Student: PhnG from Kiloniella offers a site where arginines lie among tyrosines and aliphatic side chains, so a binder has to accommodate charge and greasy surface close together. How does an 86-residue minibinder manage that?

The target sequence is: MHVNSERQHWLSVLARCTLHDLQHHWNELTKSEADLSNLPYRFLRKAETGLVMVRGRAGGDGQQFNLGEVSVTRCTVCLDSDHIGYAYIRGRDHKKAELVAVLDALLQTNRWSQKIRDTFVAPLASAQQKTRQNRKSQIATSKVDFFTMVRGEDA

The starting binder is: MHDALIKGIYSVLGVKPDDPNVTVEENGDALRLVYKTPDRELDVRLKADGTARVRVRRADGSVFEETAPAKDDIDVVDAVVFVLIN

The two are predicted to dock like this:
């Protein structure tokens, strides 16, 4: 089986969500699960925004060329159970990056994984797939949304 | 000797240490890890000077890559996450 791992799947879904959707589902989850309201975790990397150079490839087989710079935000957390969660999102949204990292860590735990898959990942993935299908029917040619990162420029 | 970094990459990939799709080469402080499947190829290179390049090529020809000085293994694993989810 050469499909993406379940972890790669939920990381992809969560990175593509809006903060509004993530915050909404998180608020609903923490209202129903008191243990998550004060979830103990620590930062291995506090949310930090950097710049990356976006590269593209015209027509799927053309040469790479630089398209410009975009902001990305990273965050890394560790739960008490030694599960490490990663977030690497486009934009400058520190709160979104923190939520994604926390969710990635929780999804690795036996206790929370199934619930978060059912209440966060599955519905958000379905909405993203519907959006992708609509865009595919309208635009079927070259994609230029590629990334190259130059780390350390903001340090 | 990059055991923690390699283990972190395996965790993100969801593969075992002996996965036949993974090739790991070490040369002193330098490391190259390649994970190649029909759907995509991940190529992680850590140079002796601490510069890391992490690249994925997907079946549709798209390429995502990050190149930067890496302070620690977290930086490299972060880059692996980034290129794999785009």

Tutor: Its second helix lies against the target's sheet and a neighbouring helix, its fifth strand adds contacts alongside, and its first helix approaches the target's N-terminal end. Every structure and outcome here is computed, not measured. Each mutant is made from the current lead and compared with it.

Student: Should I expect R40Q, in the binder's third strand, to boost binding?

Tutor: Yes, a boost is predicted. R40 hydrogen-bonds to target N4 and Q8, while glutamine keeps only the Q8 bond. The binder shifts, and its V63 and E65 pair backbone to backbone with target R57 and R55, although V12 loses its bond to target Q8 and E66 its salt bridge to target R74. The new strand pairing may outweigh those losses. R40Q becomes the current lead.

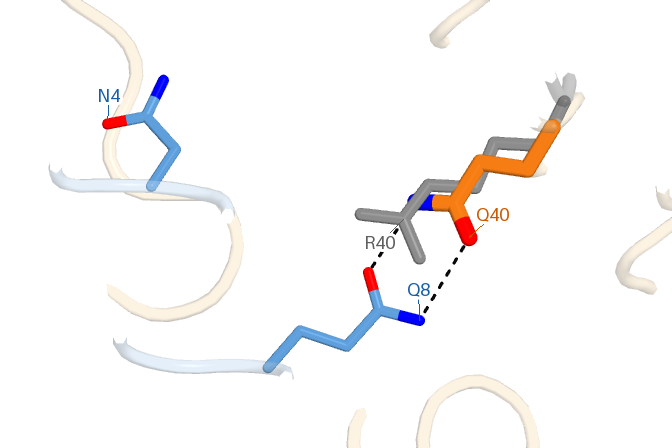
R40Q is shown near target N4 and Q8, with the old side chain gray, the new one orange and target residues blue. The close-ups each come from a single predicted structure, whose polar contacts are dashed; the text follows the consensus of the predictions, so the two can differ.

Student: What would you anticipate from V15A, in a binder loop?

Tutor: Essentially no change in predicted binding. The backbone hydrogen bond from V15 to target N4 goes, and alanine makes no lasting contact. Binder N86 gains a bond to target R90, perhaps compensating. The lead keeps valine.

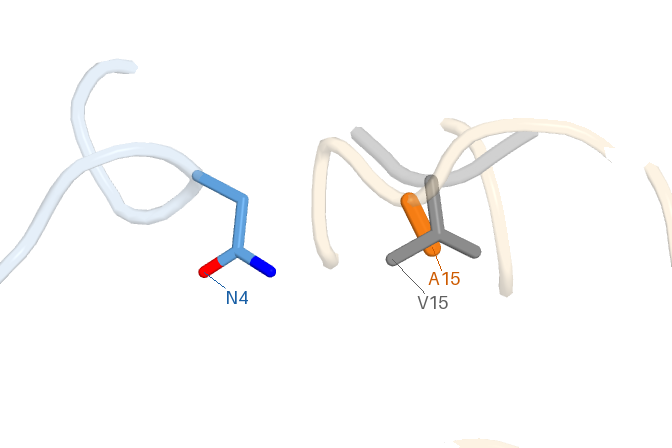
V15A is shown with target N4.

Student: Would V12D, in the first helix, outcompete the current lead?

Tutor: No, it is predicted to lose heavily. Valine only grazes target N4 and R7, and aspartate grazes those and Y86. Binder S11 and Q40 lose their hydrogen bonds to target R7 and Q8, although T67 and A68 gain contacts with the target's sheet. The position may need a nonpolar side chain to seat this helix.

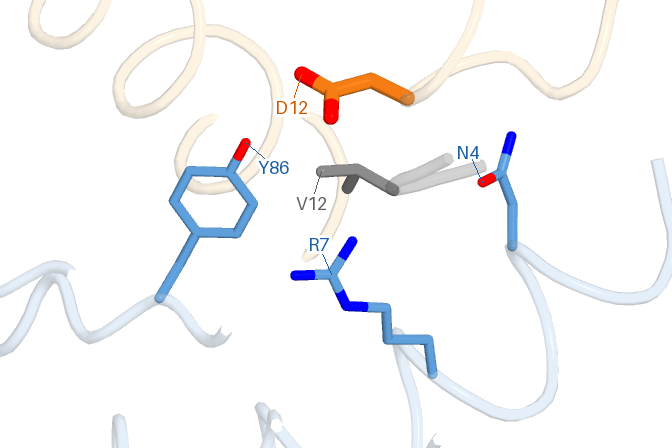
V12D is shown with target N4, R7 and Y86.

Student: What's the likely effect of V12T?

Tutor: A large loss in predicted binding. Threonine brushes target S5, R7 and Q8, as lightly engaged as valine was, so the contacts don't explain it. Since threonine has nearly valine's shape, with a hydroxyl replacing a methyl, polarity is the plausible culprit.

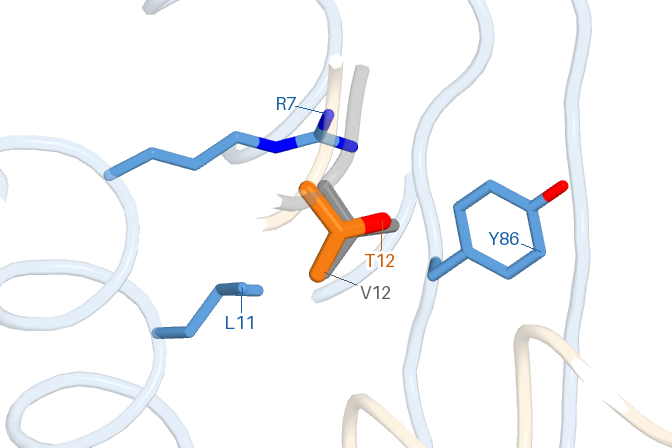
V12T is shown with target R7, L11 and Y86.

Student: How does predicted affinity change with E66D, in the fifth strand?

Tutor: It falls. Glutamate rests against target V52 and Y88 and hydrogen-bonds to Y88. Aspartate, one methylene shorter, keeps the bond but not the packing. The binder moves, losing its strand pairing with target R55 and R57, which suggests that reach matters even when charge is preserved.

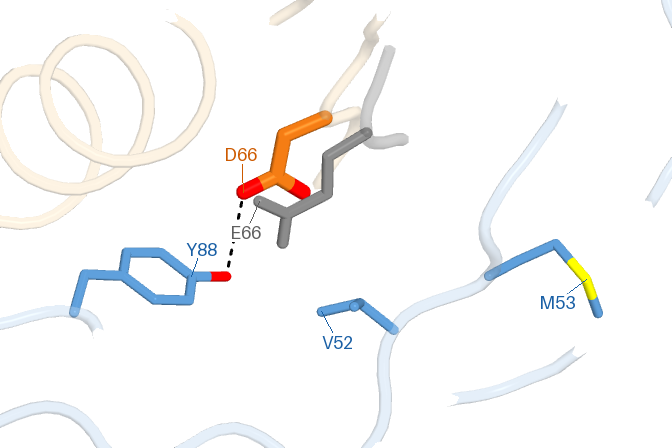
E66D is shown with target V52, M53 and Y88.

Student: How should G61Q rank against the current lead?

Tutor: Level with it in predicted binding. At the start of the fifth strand, glycine's backbone hydrogen bond to target R57 gives way to glutamine lying against target G60. That looks like an even trade, and the mutation is not kept.

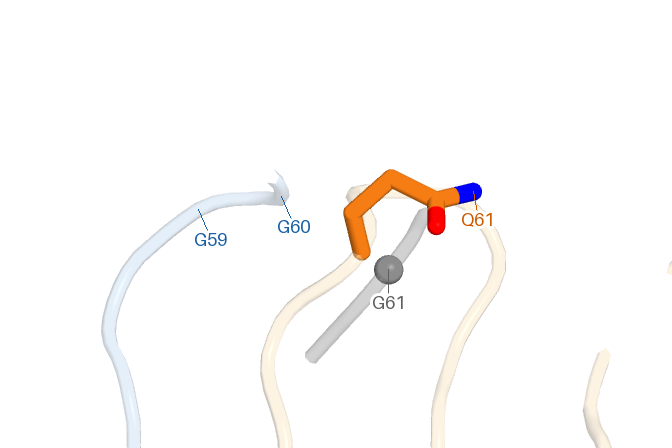
G61Q is shown with target G59 and G60.

Student: Should I expect D75Q, in the second helix, to strengthen binding?

Tutor: No, expect a steep decline. D75 forms salt bridges with target R45 and R74, whereas neutral glutamine hardly reaches R45. Binder E66 picks up target R74, but the binder shifts and the strand pairing is lost. The negative charge probably holds this end of the helix in place.

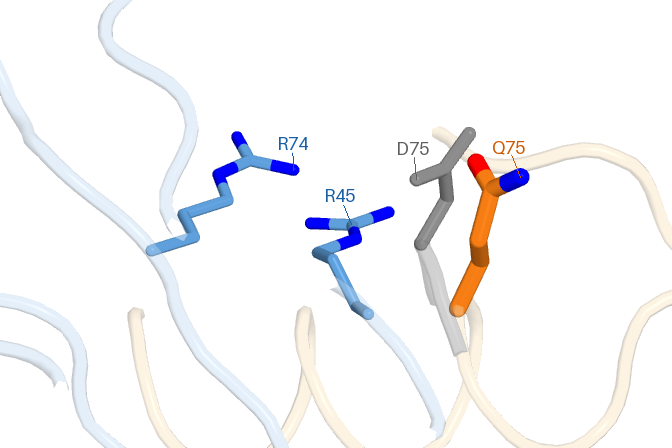
D75Q is shown with target R45 and R74.

Student: If you tried L84Q, toward the other end of that helix, what would you anticipate?

Tutor: A large decline in predicted binding. Leucine lies against target Q8, and glutamine keeps that contact and adds a hydrogen bond. Yet binder Q40 loses its own bond to Q8, and the strand pairing breaks as the binder moves. An extra hydrogen bond apparently cannot pay for disturbing the wider interface.

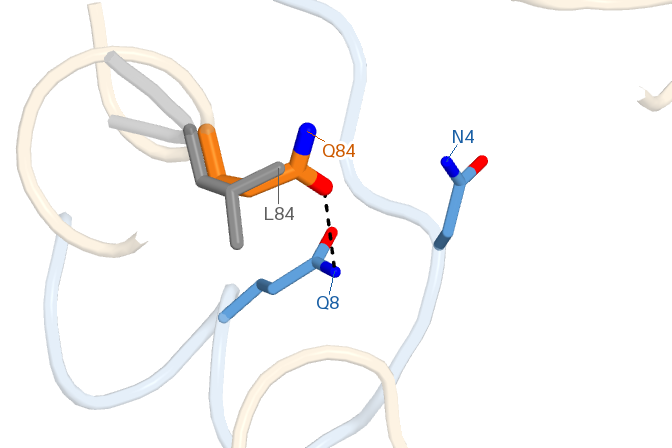
L84Q is shown with target N4 and Q8.

Student: Would F64D, in the fifth strand, outcompete the current lead?

Tutor: No, it is expected to lose. The phenyl ring covers target V54 and F146, while aspartate finds no stable partner. The binder shifts, and its neighbouring V63 lets go of target R57. A small charged group is presumably a poor match for this greasy patch.

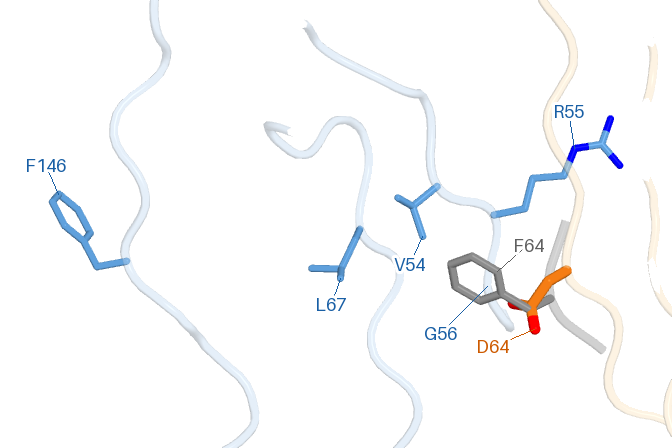
F64D is shown with target V54, R55, G56, L67 and F146.

Student: What's the likely effect of I85Y, late in the second helix?

Tutor: A large loss in modelled binding. Isoleucine nestles against target L11 and S12, with a backbone hydrogen bond to R16. Tyrosine contacts target Q8 and L11 instead, and binder V63 and F64 come away from target R57 and V54. The bigger ring may not fit without displacing the binder.

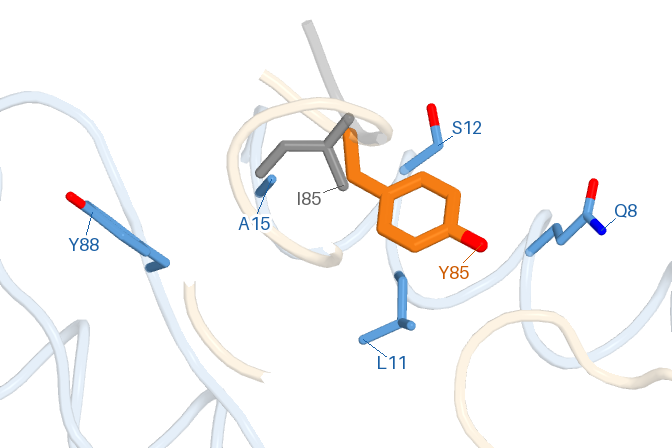
I85Y is shown with target Q8, L11, S12, A15 and Y88.

Student: Describe the change in predicted affinity with V12S.

Tutor: It falls sharply. Valine made only glancing contact with target N4 and R7, yet with serine the binder cannot be placed reliably, so there are no new contacts to interpret. Aspartate, threonine and serine all fare badly, consistent with a need for nonpolar character here.

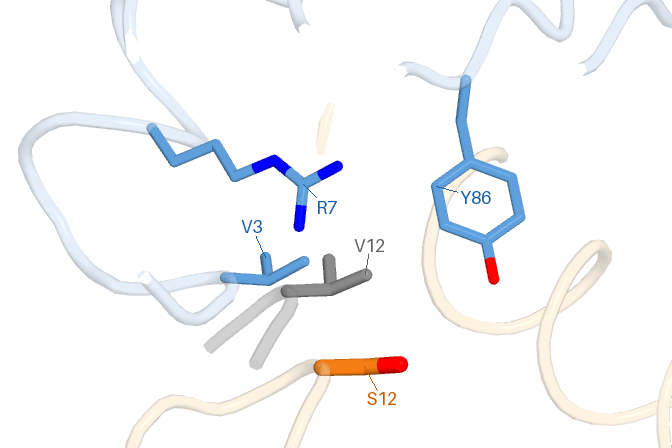
V12S is shown with target V3, R7 and Y86.

Student: Where should F82I, in the second helix, rank against the current lead?

Tutor: Far below it in predicted binding. F82 spans target V54, V72, Y88 and R90, while isoleucine reaches only Y88. Binder I85 also settles onto that tyrosine, but in the altered pose the fifth strand loses contacts with target V54 and R57. The broad ring seems to bridge a surface that a branched side chain cannot.

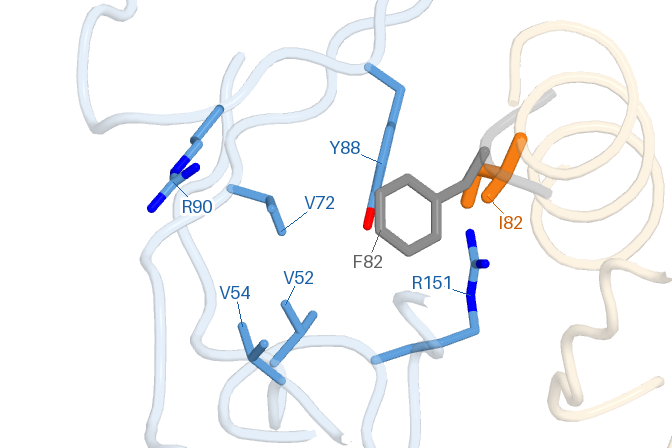
F82I is shown with target V52, V54, V72, Y88, R90 and R151.

Student: Should I expect F82V to boost binding?

Tutor: No, expect a decline. Valine likewise retains only target Y88, with the same fifth-strand losses, again pointing to the missing ring. It suffers less than isoleucine despite being smaller, so size alone doesn't set the order. A regained salt bridge from binder E66 to target R74 may soften the loss.

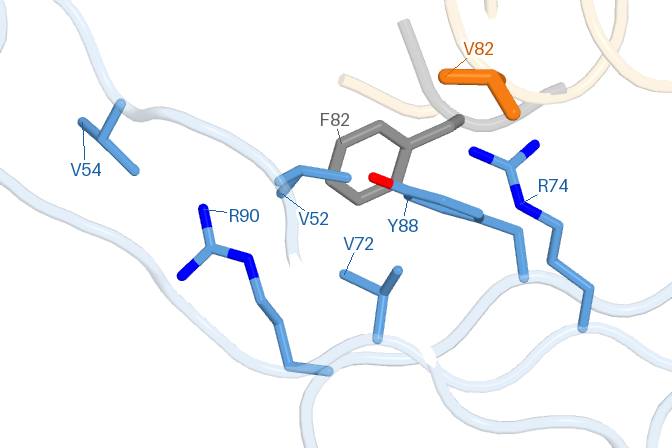
F82V is shown with target V52, V54, V72, R74, Y88 and R90.

Student: What outcome would you anticipate for D78L, in the middle of that helix?

Tutor: An improvement in predicted binding. Aspartate forms a salt bridge with target R45 and touches R74 and Y88. Leucine gives up the bridge but lies across target R74, Y86 and Y88. Tyrosine rings and an arginine's aliphatic stem plausibly suit a hydrophobic partner better, even though binder D75 also loses its bridge to R74. D78L joins R40Q in the current lead.

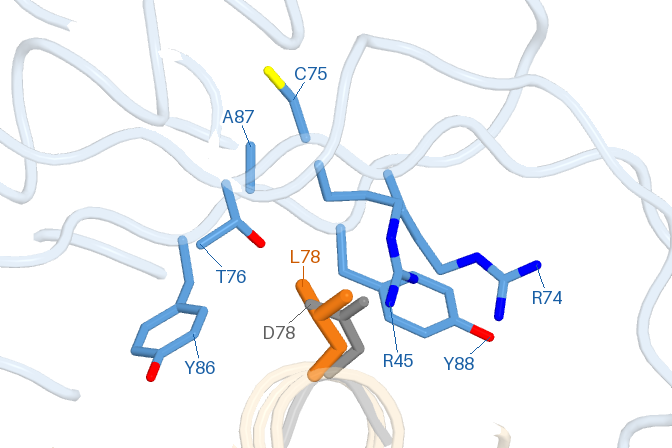
D78L is shown with target residues including R45, R74, Y86 and Y88.

Student: Would D39E, in a binder loop, outcompete this lead?

Tutor: Plausibly not; the predictions have them evenly matched. Aspartate skims target M1 and H2, and glutamate skims only H2. Binder E66 loses its packing against target Y88 without evident cost. Lengthening this peripheral acid seems to matter little, and D39 stays.

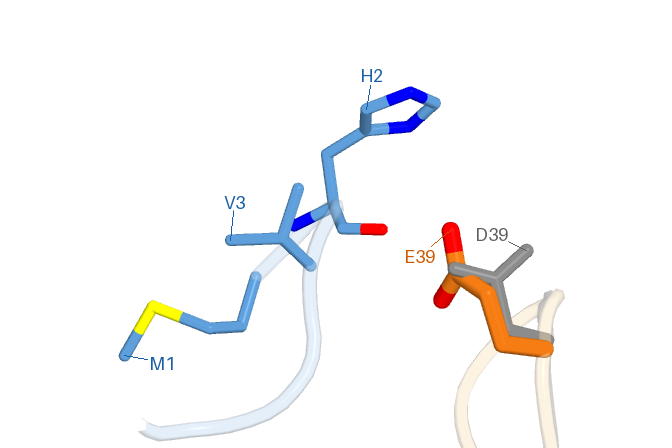
D39E is shown with target M1, H2 and V3.

Student: What's the likely effect of G14Q, in the loop after the first helix?

Tutor: A gain in predicted binding. Glycine scarcely meets target S5. Glutamine lies along target S5 and R7 and hydrogen-bonds to the backbone of E6 and R7. Its amide probably helps by reaching main-chain groups that glycine could not. G14Q is carried forward with R40Q and D78L.

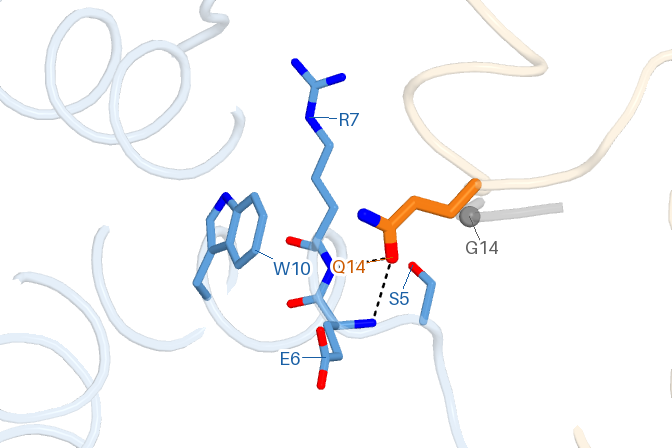
G14Q is shown with target S5, E6, R7 and W10.

Student: What happens to predicted affinity with S62R, in the fifth strand?

Tutor: It holds steady. Serine sits against target A58, while arginine reaches target D145 as the binder shifts. The binder's R57 moves away from the like charge of the target's R57, but binder D60 and G61 lose backbone hydrogen bonds to target G60 and R57. Gains and losses appear to cancel, so the lead is unchanged.

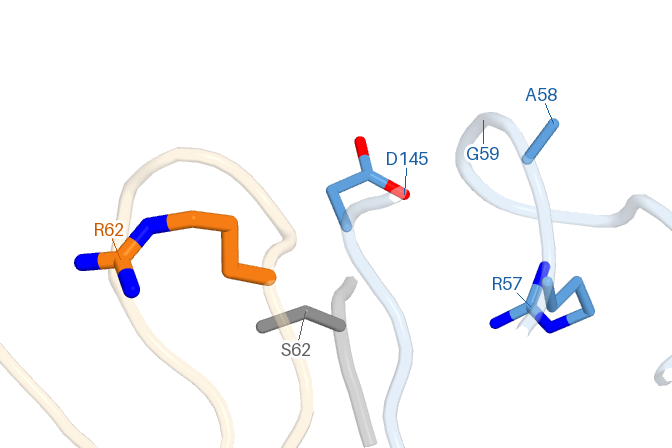
S62R is shown with target R57, A58, G59 and D145.

Student: Which design ranks highest overall?

Tutor: The one combining G14Q, R40Q and D78L. Its predicted binding is far better than the starting binder's, and its interface is modelled with confidence.

Its sequence is: MHDALIKGIYSVLQVKPDDPNVTVEENGDALRLVYKTPDQELDVRLKADGTARVRVRRADGSVFEETAPAKDDIDVVLAVVFVLIN

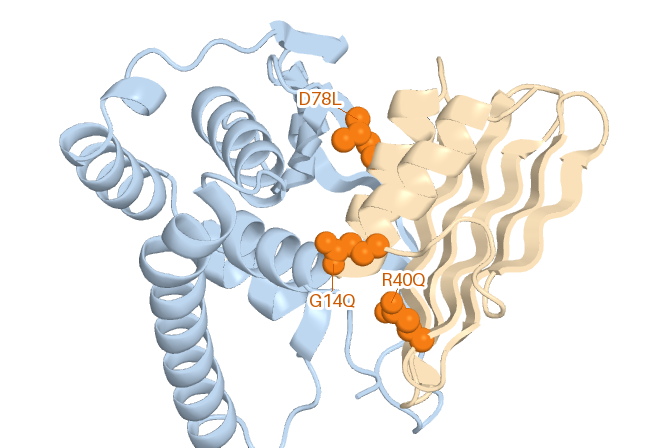
The final complex is shown with the target pale blue, the binder pale orange and the side chains that differ from the start as orange spheres.

Student: So what does this target want from a binder?

Tutor: The predictions favor a largely hydrophobic face on the binder's second helix: leucine at 78 against target Y86 and Y88, phenylalanine at 82 across target V54, V72 and Y88, and L84 and I85 against the target's helix. Binder I74, V77 and V81 complete that face, though no mutant tests them. An acid is favored at 75, beside target R45.

They also favor a fifth strand paired with the backbone of target R55 and R57, supported by the ring of binder F64 and the reach of E66. Near the target's N-terminal end, they prefer glutamines at binder positions 14 and 40 for hydrogen bonding, and nonpolar valine at 12. The mutations at 15, 39, 61 and 62 make little difference.

In the binder, they argue against polar residues at 12 or 84, aspartate at 64 or 66, neutralizing 75, a smaller aliphatic side chain at 82 and a bulky ring at 85. Many of those mutants also disturb the strand pairing, even from a distance, so the favored side chains are those that suit their own patch while leaving that pairing intact.